The site to be covered on this DUF551 domain-containing protein from Enterocloster is a patch of strands and loops where aromatic and aliphatic side chains lie among aspartates and an arginine. A binder has to shield the greasy parts from water without stranding the polar groups between them.

The target sequence is: MKKYLEKEKAIDTLARLYERIKREEHDQEAANGVWRAMEAIAALGDAWIPASERLPKKPKENPLYDNKPLEIYLVSVKNTDCVIRAFWNGASFTDGWDKLDVLAWMPLPEPYKEEKE

The starting design, an 80-residue helical minibinder, is: NVERFMRELLRLRARLKRAERDGDNAAVLETIDDLADFIRRVHRDIRESDSSAEEVYQKRIIALMAENLTKYAASRLRQQ

Folding the sequences together gives this model.
Amino acid sequence: MKKYLEKEKAIDTLARLYERIKREEHDQEAANGVWRAMEAIAALGDAWIPASERLPKKPKENPLYDNKPLEIYLVSVKNTDCVIRAFWNGASFTDGWDKLDVLAWMPLPEPYKEEKE
Amino acid sequence: NVERFMRELLRLRARLKRAERDGDNAAVLETIDDLADFIRRVHRDIRESDSSAEEVYQKRIIALMAENLTKYAASRLRQQ
């Protein structure tokens, strides 16, 4: 079994537990703890997510561009050796020119920040 | 200005497509260099101009569109 499959299964298991605790047990602190565990597991890997298995969540609205928020992901483009930064609109990835045929995607890391003196 | 940058980008894209159609690898490489300079000029403009938040957002999109063109062109050259 591939390592990516085990991580995704773990996150799915925690998501179901989160929903149960939140809705059925009404324990907000326990639900928050499970949510933090999901975030920690997601942060462990720079794992490609096959587009055939899962797509990113719909973007939040951008006040400057009503119902057109731009989220950027790393994508592996079909029939190329390219990994690019692509825009996600909630339905498809685009490079700003055309809609892309994407094999897999992953979140961008946060920018490195120097400590300011 | 956003509109000026977009016009320059479209011209560079057209030049790149012609060079690739003609199999002119020297022209492709020259166009990649000009795209890199274009990207630097867009980022310099973001830093130095008194652009609105919306204009900065649009300029970042333009720069990323240019970056994608260069990555595709470099990829196609490597696969030859």

Nothing here is measured: the structures are computed, and every effect on binding reflects a prediction model's judgment of the interface.

The binder's third helix lies along the site. Its I61 and L64 meet target F87, its N68 hydrogen-bonds to the target backbone, and its E67 and R78 pair with target R85 and D81. From the first helix, M6, L9, L10 and R13 gather around target W97.

Round 1 makes L64V and E67P in the third helix, and predicted binding is essentially unchanged. The shorter valine keeps target R85 and F87 but no longer reaches I72, while proline gives up the salt bridge to R85. Binder Y57 picks up target K68, which may compensate. Neither mutation is kept.

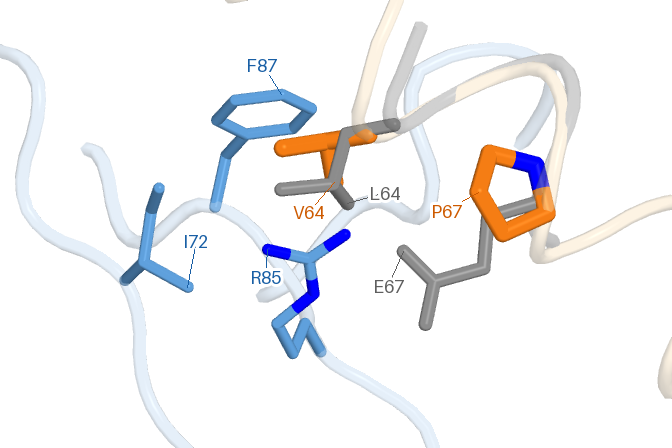
L64V and E67P beside target I72, R85 and F87, with old side chains in gray, new ones in orange and target residues in blue. Dashes in these pictures mark polar contacts in a single prediction; the discussion ignores those that don't recur across predictions.

Round 2 pairs E67H with Q79E, and the predicted effect is negative. Before the change, E67 bridges to target R85 and Q79 only grazes target D81. The variant cannot be placed reliably, so there are no new contacts to explain the loss, and the starting design stays.

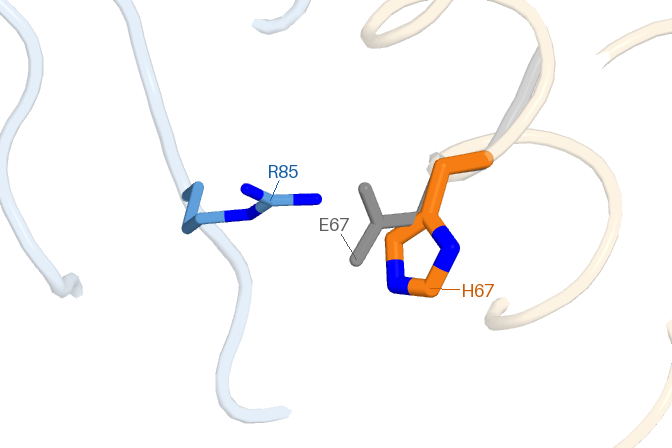
E67H beside target R85.

In round 3, L64I alone brings a large predicted gain. Isoleucine touches the same target residues as leucine, I72, R85 and F87, and elsewhere binder Y72 stops packing against target D95, so the contacts do not account for it. Perhaps branching nearer the backbone, with leucine's bulk retained, fits these strands more snugly. This becomes the best design so far.

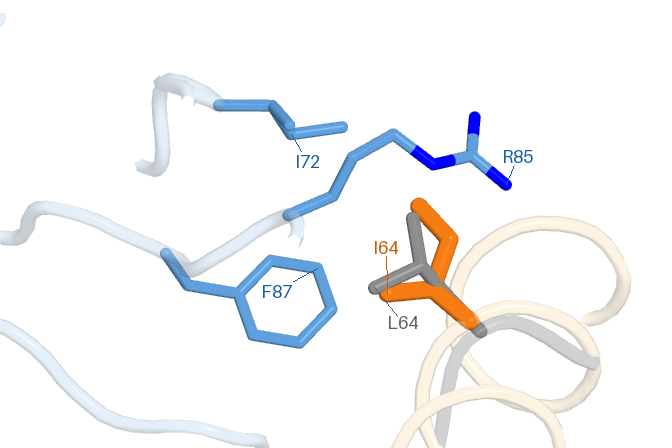
L64I with target I72, R85 and F87.

Round 4 tries L9A and E54D, with no real shift in predicted affinity. Alanine still reaches target W97. Position 54, previously just brushing a target loop, now meets its Y65 but puts a negative charge near its D66. A new salt bridge from binder R13 to target D98 may offset that repulsion. Both mutations are dropped.

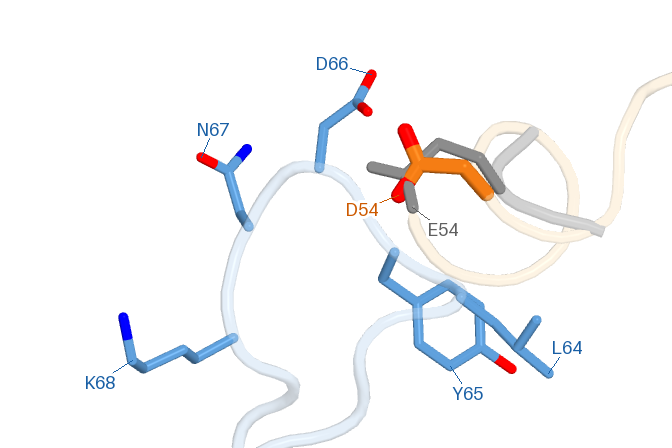
E54D beside target residues L64 through K68.

With M65S and Y72H in round 5, the design is less likely to bind, by the model. Serine keeps the backbone hydrogen bond and packing with target W97 but loses G96. Histidine still hydrogen-bonds to target D95 but leaves C82, and binder K71 loses its bond to the backbone of target V83. Reduced nonpolar cover at either position could be responsible.

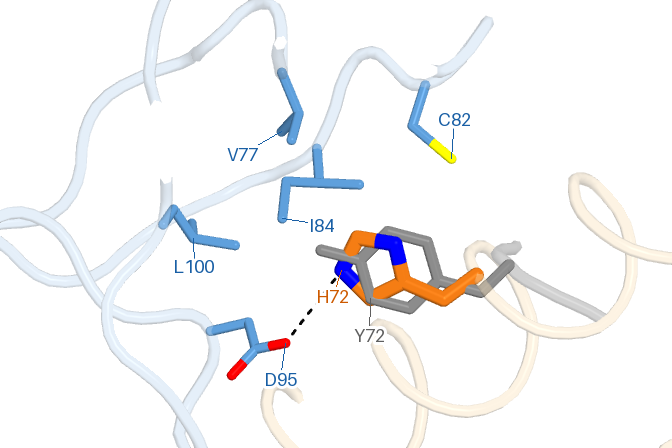
Y72H among target V77, C82, I84, D95 and L100.

Round 6 combines A53F and M65A, for a large predicted loss. Phenylalanine touches target L64 as alanine did, and A65 retains methionine's partners, target G96 and W97. Binder M6, however, comes away from W97. Removing most of the side chain at 65 may loosen the packing around that tryptophan, though the added bulk at 53 could also contribute.

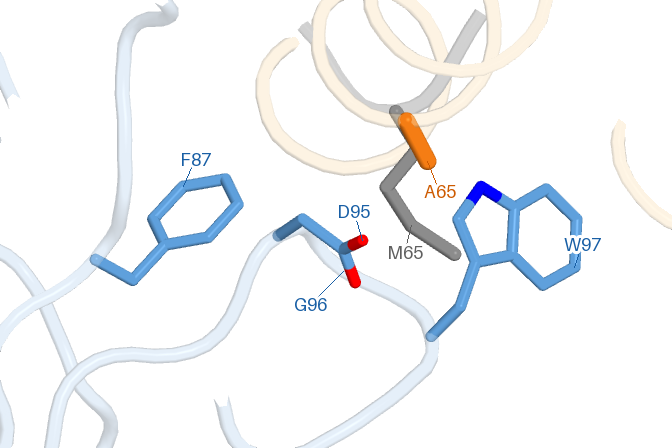
M65A with target F87, D95, G96 and W97.

Round 7 introduces N68L and S75H, and predicted binding is sharply reduced. N68 had hydrogen-bonded to the backbone of target R85 and D95, and S75 to target D81. The variant has no dependable placement. Leucine cannot satisfy backbone polar groups as an amide can, which is a plausible cause, but its effect is not separated from the histidine's.

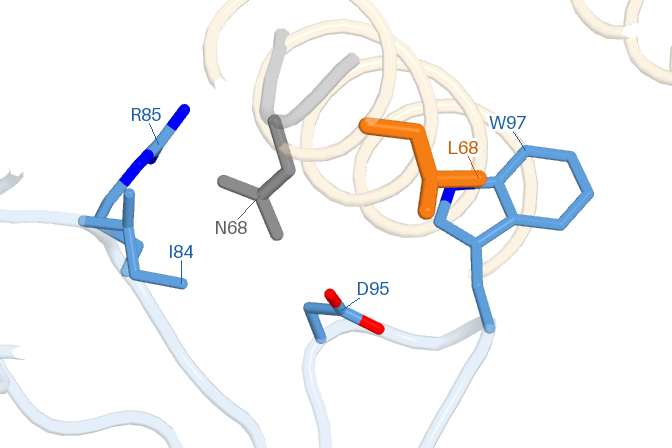
N68L, laid onto the earlier design's pose, with target I84, R85, D95 and W97.

For I61L in round 8, predicted affinity is lower. Both isomers rest on target F87, and binder Y72 even regains its packing against target D95, so the contacts leave this unexplained. The best design so far still carries only L64I.

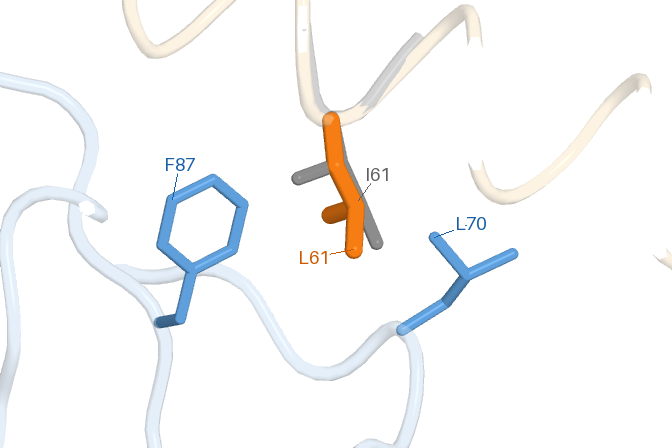
I61L beside target L70 and F87.

Round 9 makes E54K and E67D, and the predicted effect is strongly positive. Where glutamate hardly met the target, K54 forms a salt bridge with target D66, and the shorter D67 preserves the bridge to target R85. Binder Y57 gains a hydrogen bond to target N62, while binder I61 and M65 add packing on target Y65 and F87 respectively, although K71 loses its backbone bond. Complementary charge may draw this end of the helix against the loop, but this round alone cannot divide the credit. Both mutations are carried forward.

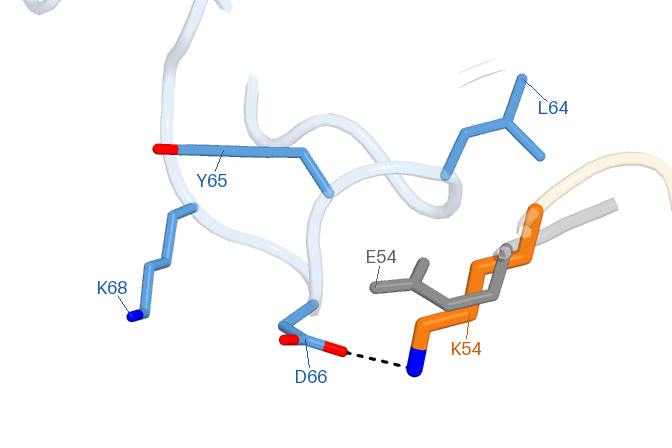
E54K with target L64, Y65, D66 and K68.

Round 10 adds Q58K, which leaves predicted binding about where it was. The glutamine had no lasting contact, and the lysine only skims target D66. With K54 already paired to that aspartate, a second positive charge may have little to add, and it is not kept.

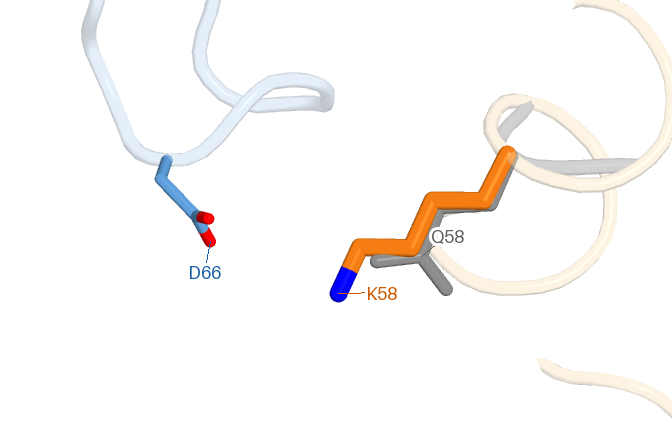
Q58K near target D66.

In round 11, I39T and Y72L are together neutral in the model. Position 39, on the second helix, makes no stable target contact either way. L72 keeps tyrosine's packing on target C82 and D95 without the hydrogen bond to D95, suggesting that bond is dispensable. Among other shifts, binder M6 and M65 each lose an interaction with target W97. The pair is set aside.

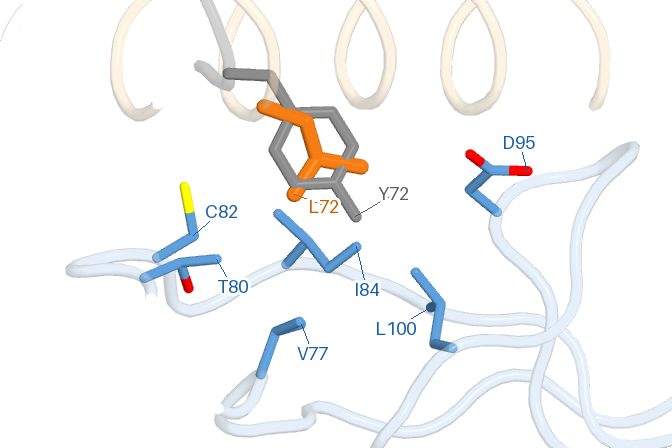
Y72L among target V77, T80, C82, I84, D95 and L100.

Round 12 tests K54L, and predicted affinity is far lower. The salt bridge to target D66 goes, and leucine finds no steady partner. Binder Y57 also loses its hydrogen bond to target N62 and its contact with target L64, and binder I61 leaves target Y65. This single change supports the idea that the lysine holds the neighboring helix against the loop, so K54 stays.

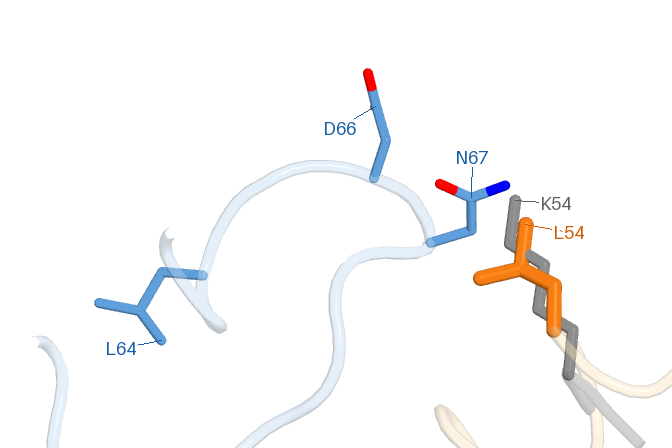
K54L with target L64, D66 and N67.

Round 13 brings in L10W and I64Y, and the result is a predicted loss. W10 stays on target W97, and Y64 adds target I72 to isoleucine's current partners, R85 and F87. But binder M65 loses its backbone hydrogen bond to W97, and binder K71 ends up near the like charge of R85. The larger rings may be displacing their neighbors, and neither is retained.

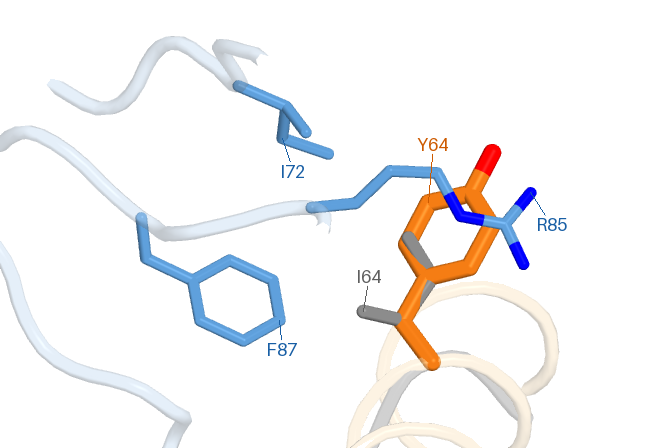
I64Y with target I72, R85 and F87.

With L9V and Y72F in round 14, predicted binding is improved. Valine maintains the contact with target W97. Tyrosine had packed on target C82 and D95 and hydrogen-bonded to the latter, whereas phenylalanine packs on both and also on V77, T80, I84 and L100. Without its hydroxyl, the ring seems free to settle into a largely nonpolar pocket, though a contribution from V9 cannot be excluded. Both join the best design so far.

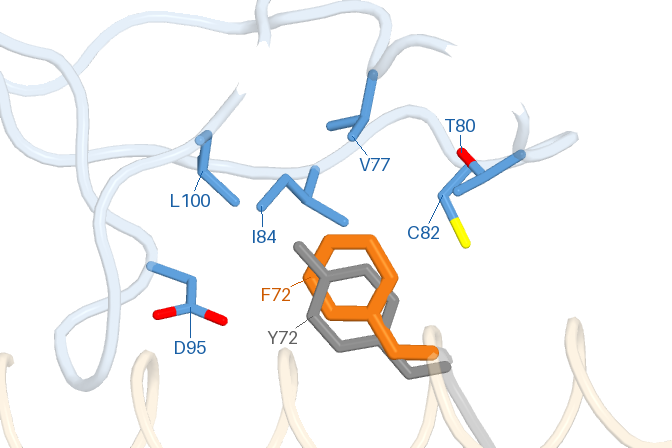
Y72F among target V77, T80, C82, I84, D95 and L100.

Round 15 repeats I61L on this background, with no appreciable predicted effect. Leucine keeps target Y65 and F87 and adds L70, while binder K54 gains packing on target L64. The same mutation was unfavorable in round 8, so its cost appears to depend on the surrounding interface. I61 remains.

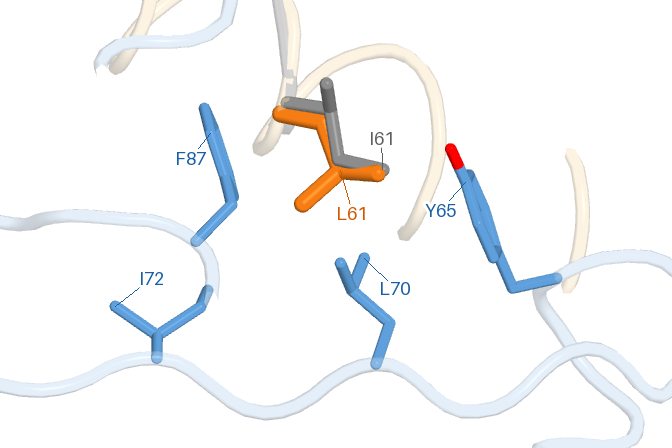
I61L with target Y65, L70, I72 and F87.

Round 16 reverses a charge with D67K, and the design is about as likely to bind, by the model. The salt bridge to target R85 dwindles to a glancing contact, while binder K71 recovers its hydrogen bond to the backbone of target V83. As round 1 also suggested, this bridge seems to matter little or to be easily compensated. D67 is retained.

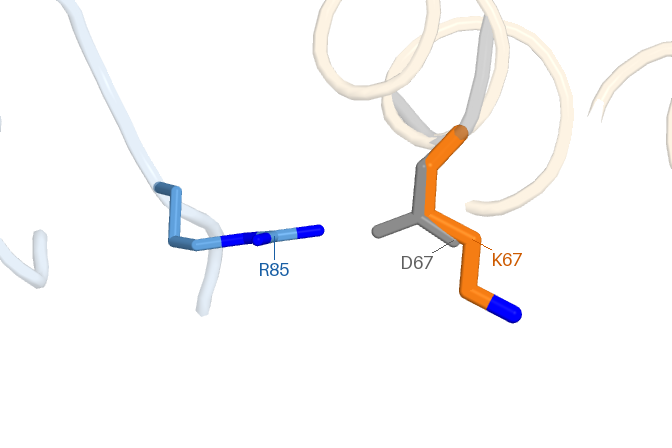
D67K beside target R85.

In round 17, M6I leaves predicted affinity much the same. Methionine lay against target W97, and isoleucine makes no persistent contact. The other binder residues around that ring probably cover it well enough, and the mutation is not adopted.

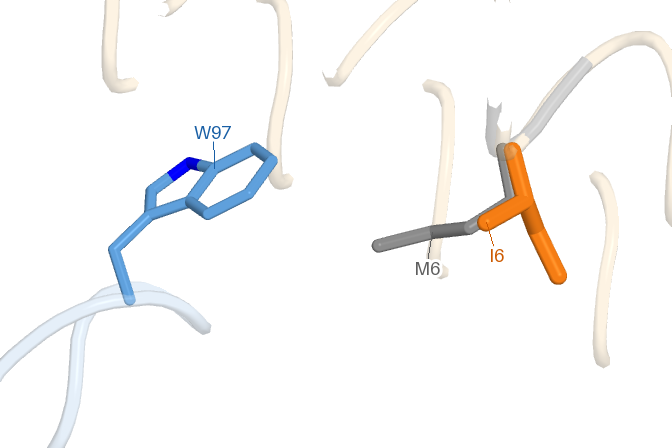
M6I near target W97.

The best design overall is the one from round 14, carrying L9V, E54K, L64I, E67D and Y72F. It shows a large predicted gain over the start, and its interface is modelled with confidence.

Its sequence is: NVERFMREVLRLRARLKRAERDGDNAAVLETIDDLADFIRRVHRDIRESDSSAKEVYQKRIIAIMADNLTKFAASRLRQQ

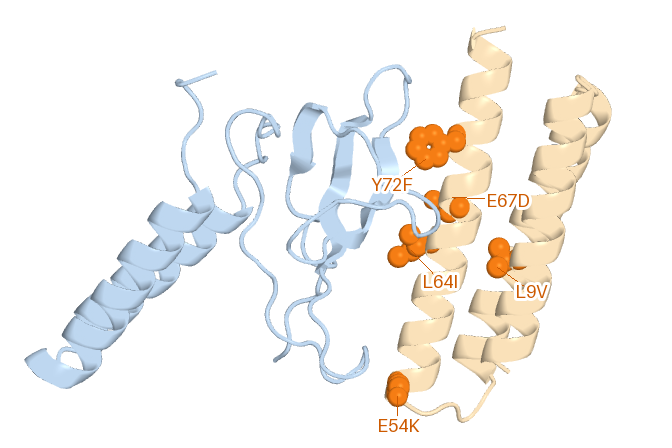
The whole final complex, with the target in pale blue, the binder in pale orange and the side chains that differ from the start as orange spheres.

For this target, the predictions favor a helix with closely fitted nonpolar side chains and a few well-placed polar ones. The clearest preferences are lysine at binder position 54, facing target D66, and isoleucine at 64, against target R85 and F87. Beside them, Y57 and I61 cover the loop around target Y65, with isoleucine the safer choice at 61. Evidence from paired mutations also favors phenylalanine at 72 in the pocket by target V77 and I84, methionine at 65 over target G96 and W97, and asparagine at 68 to bond with the target backbone. Binder S75 and R78 meet target D81, and the first helix supplies mostly nonpolar cover for target W97.

Binder positions 6, 9, 58 and 67 allow some latitude in the model. The predictions argue against giving up the positive charge at 54 and, less certainly because those changes came in pairs, against small residues at 65, a nonpolar residue at 68 and bulky aromatics at 10 and 64.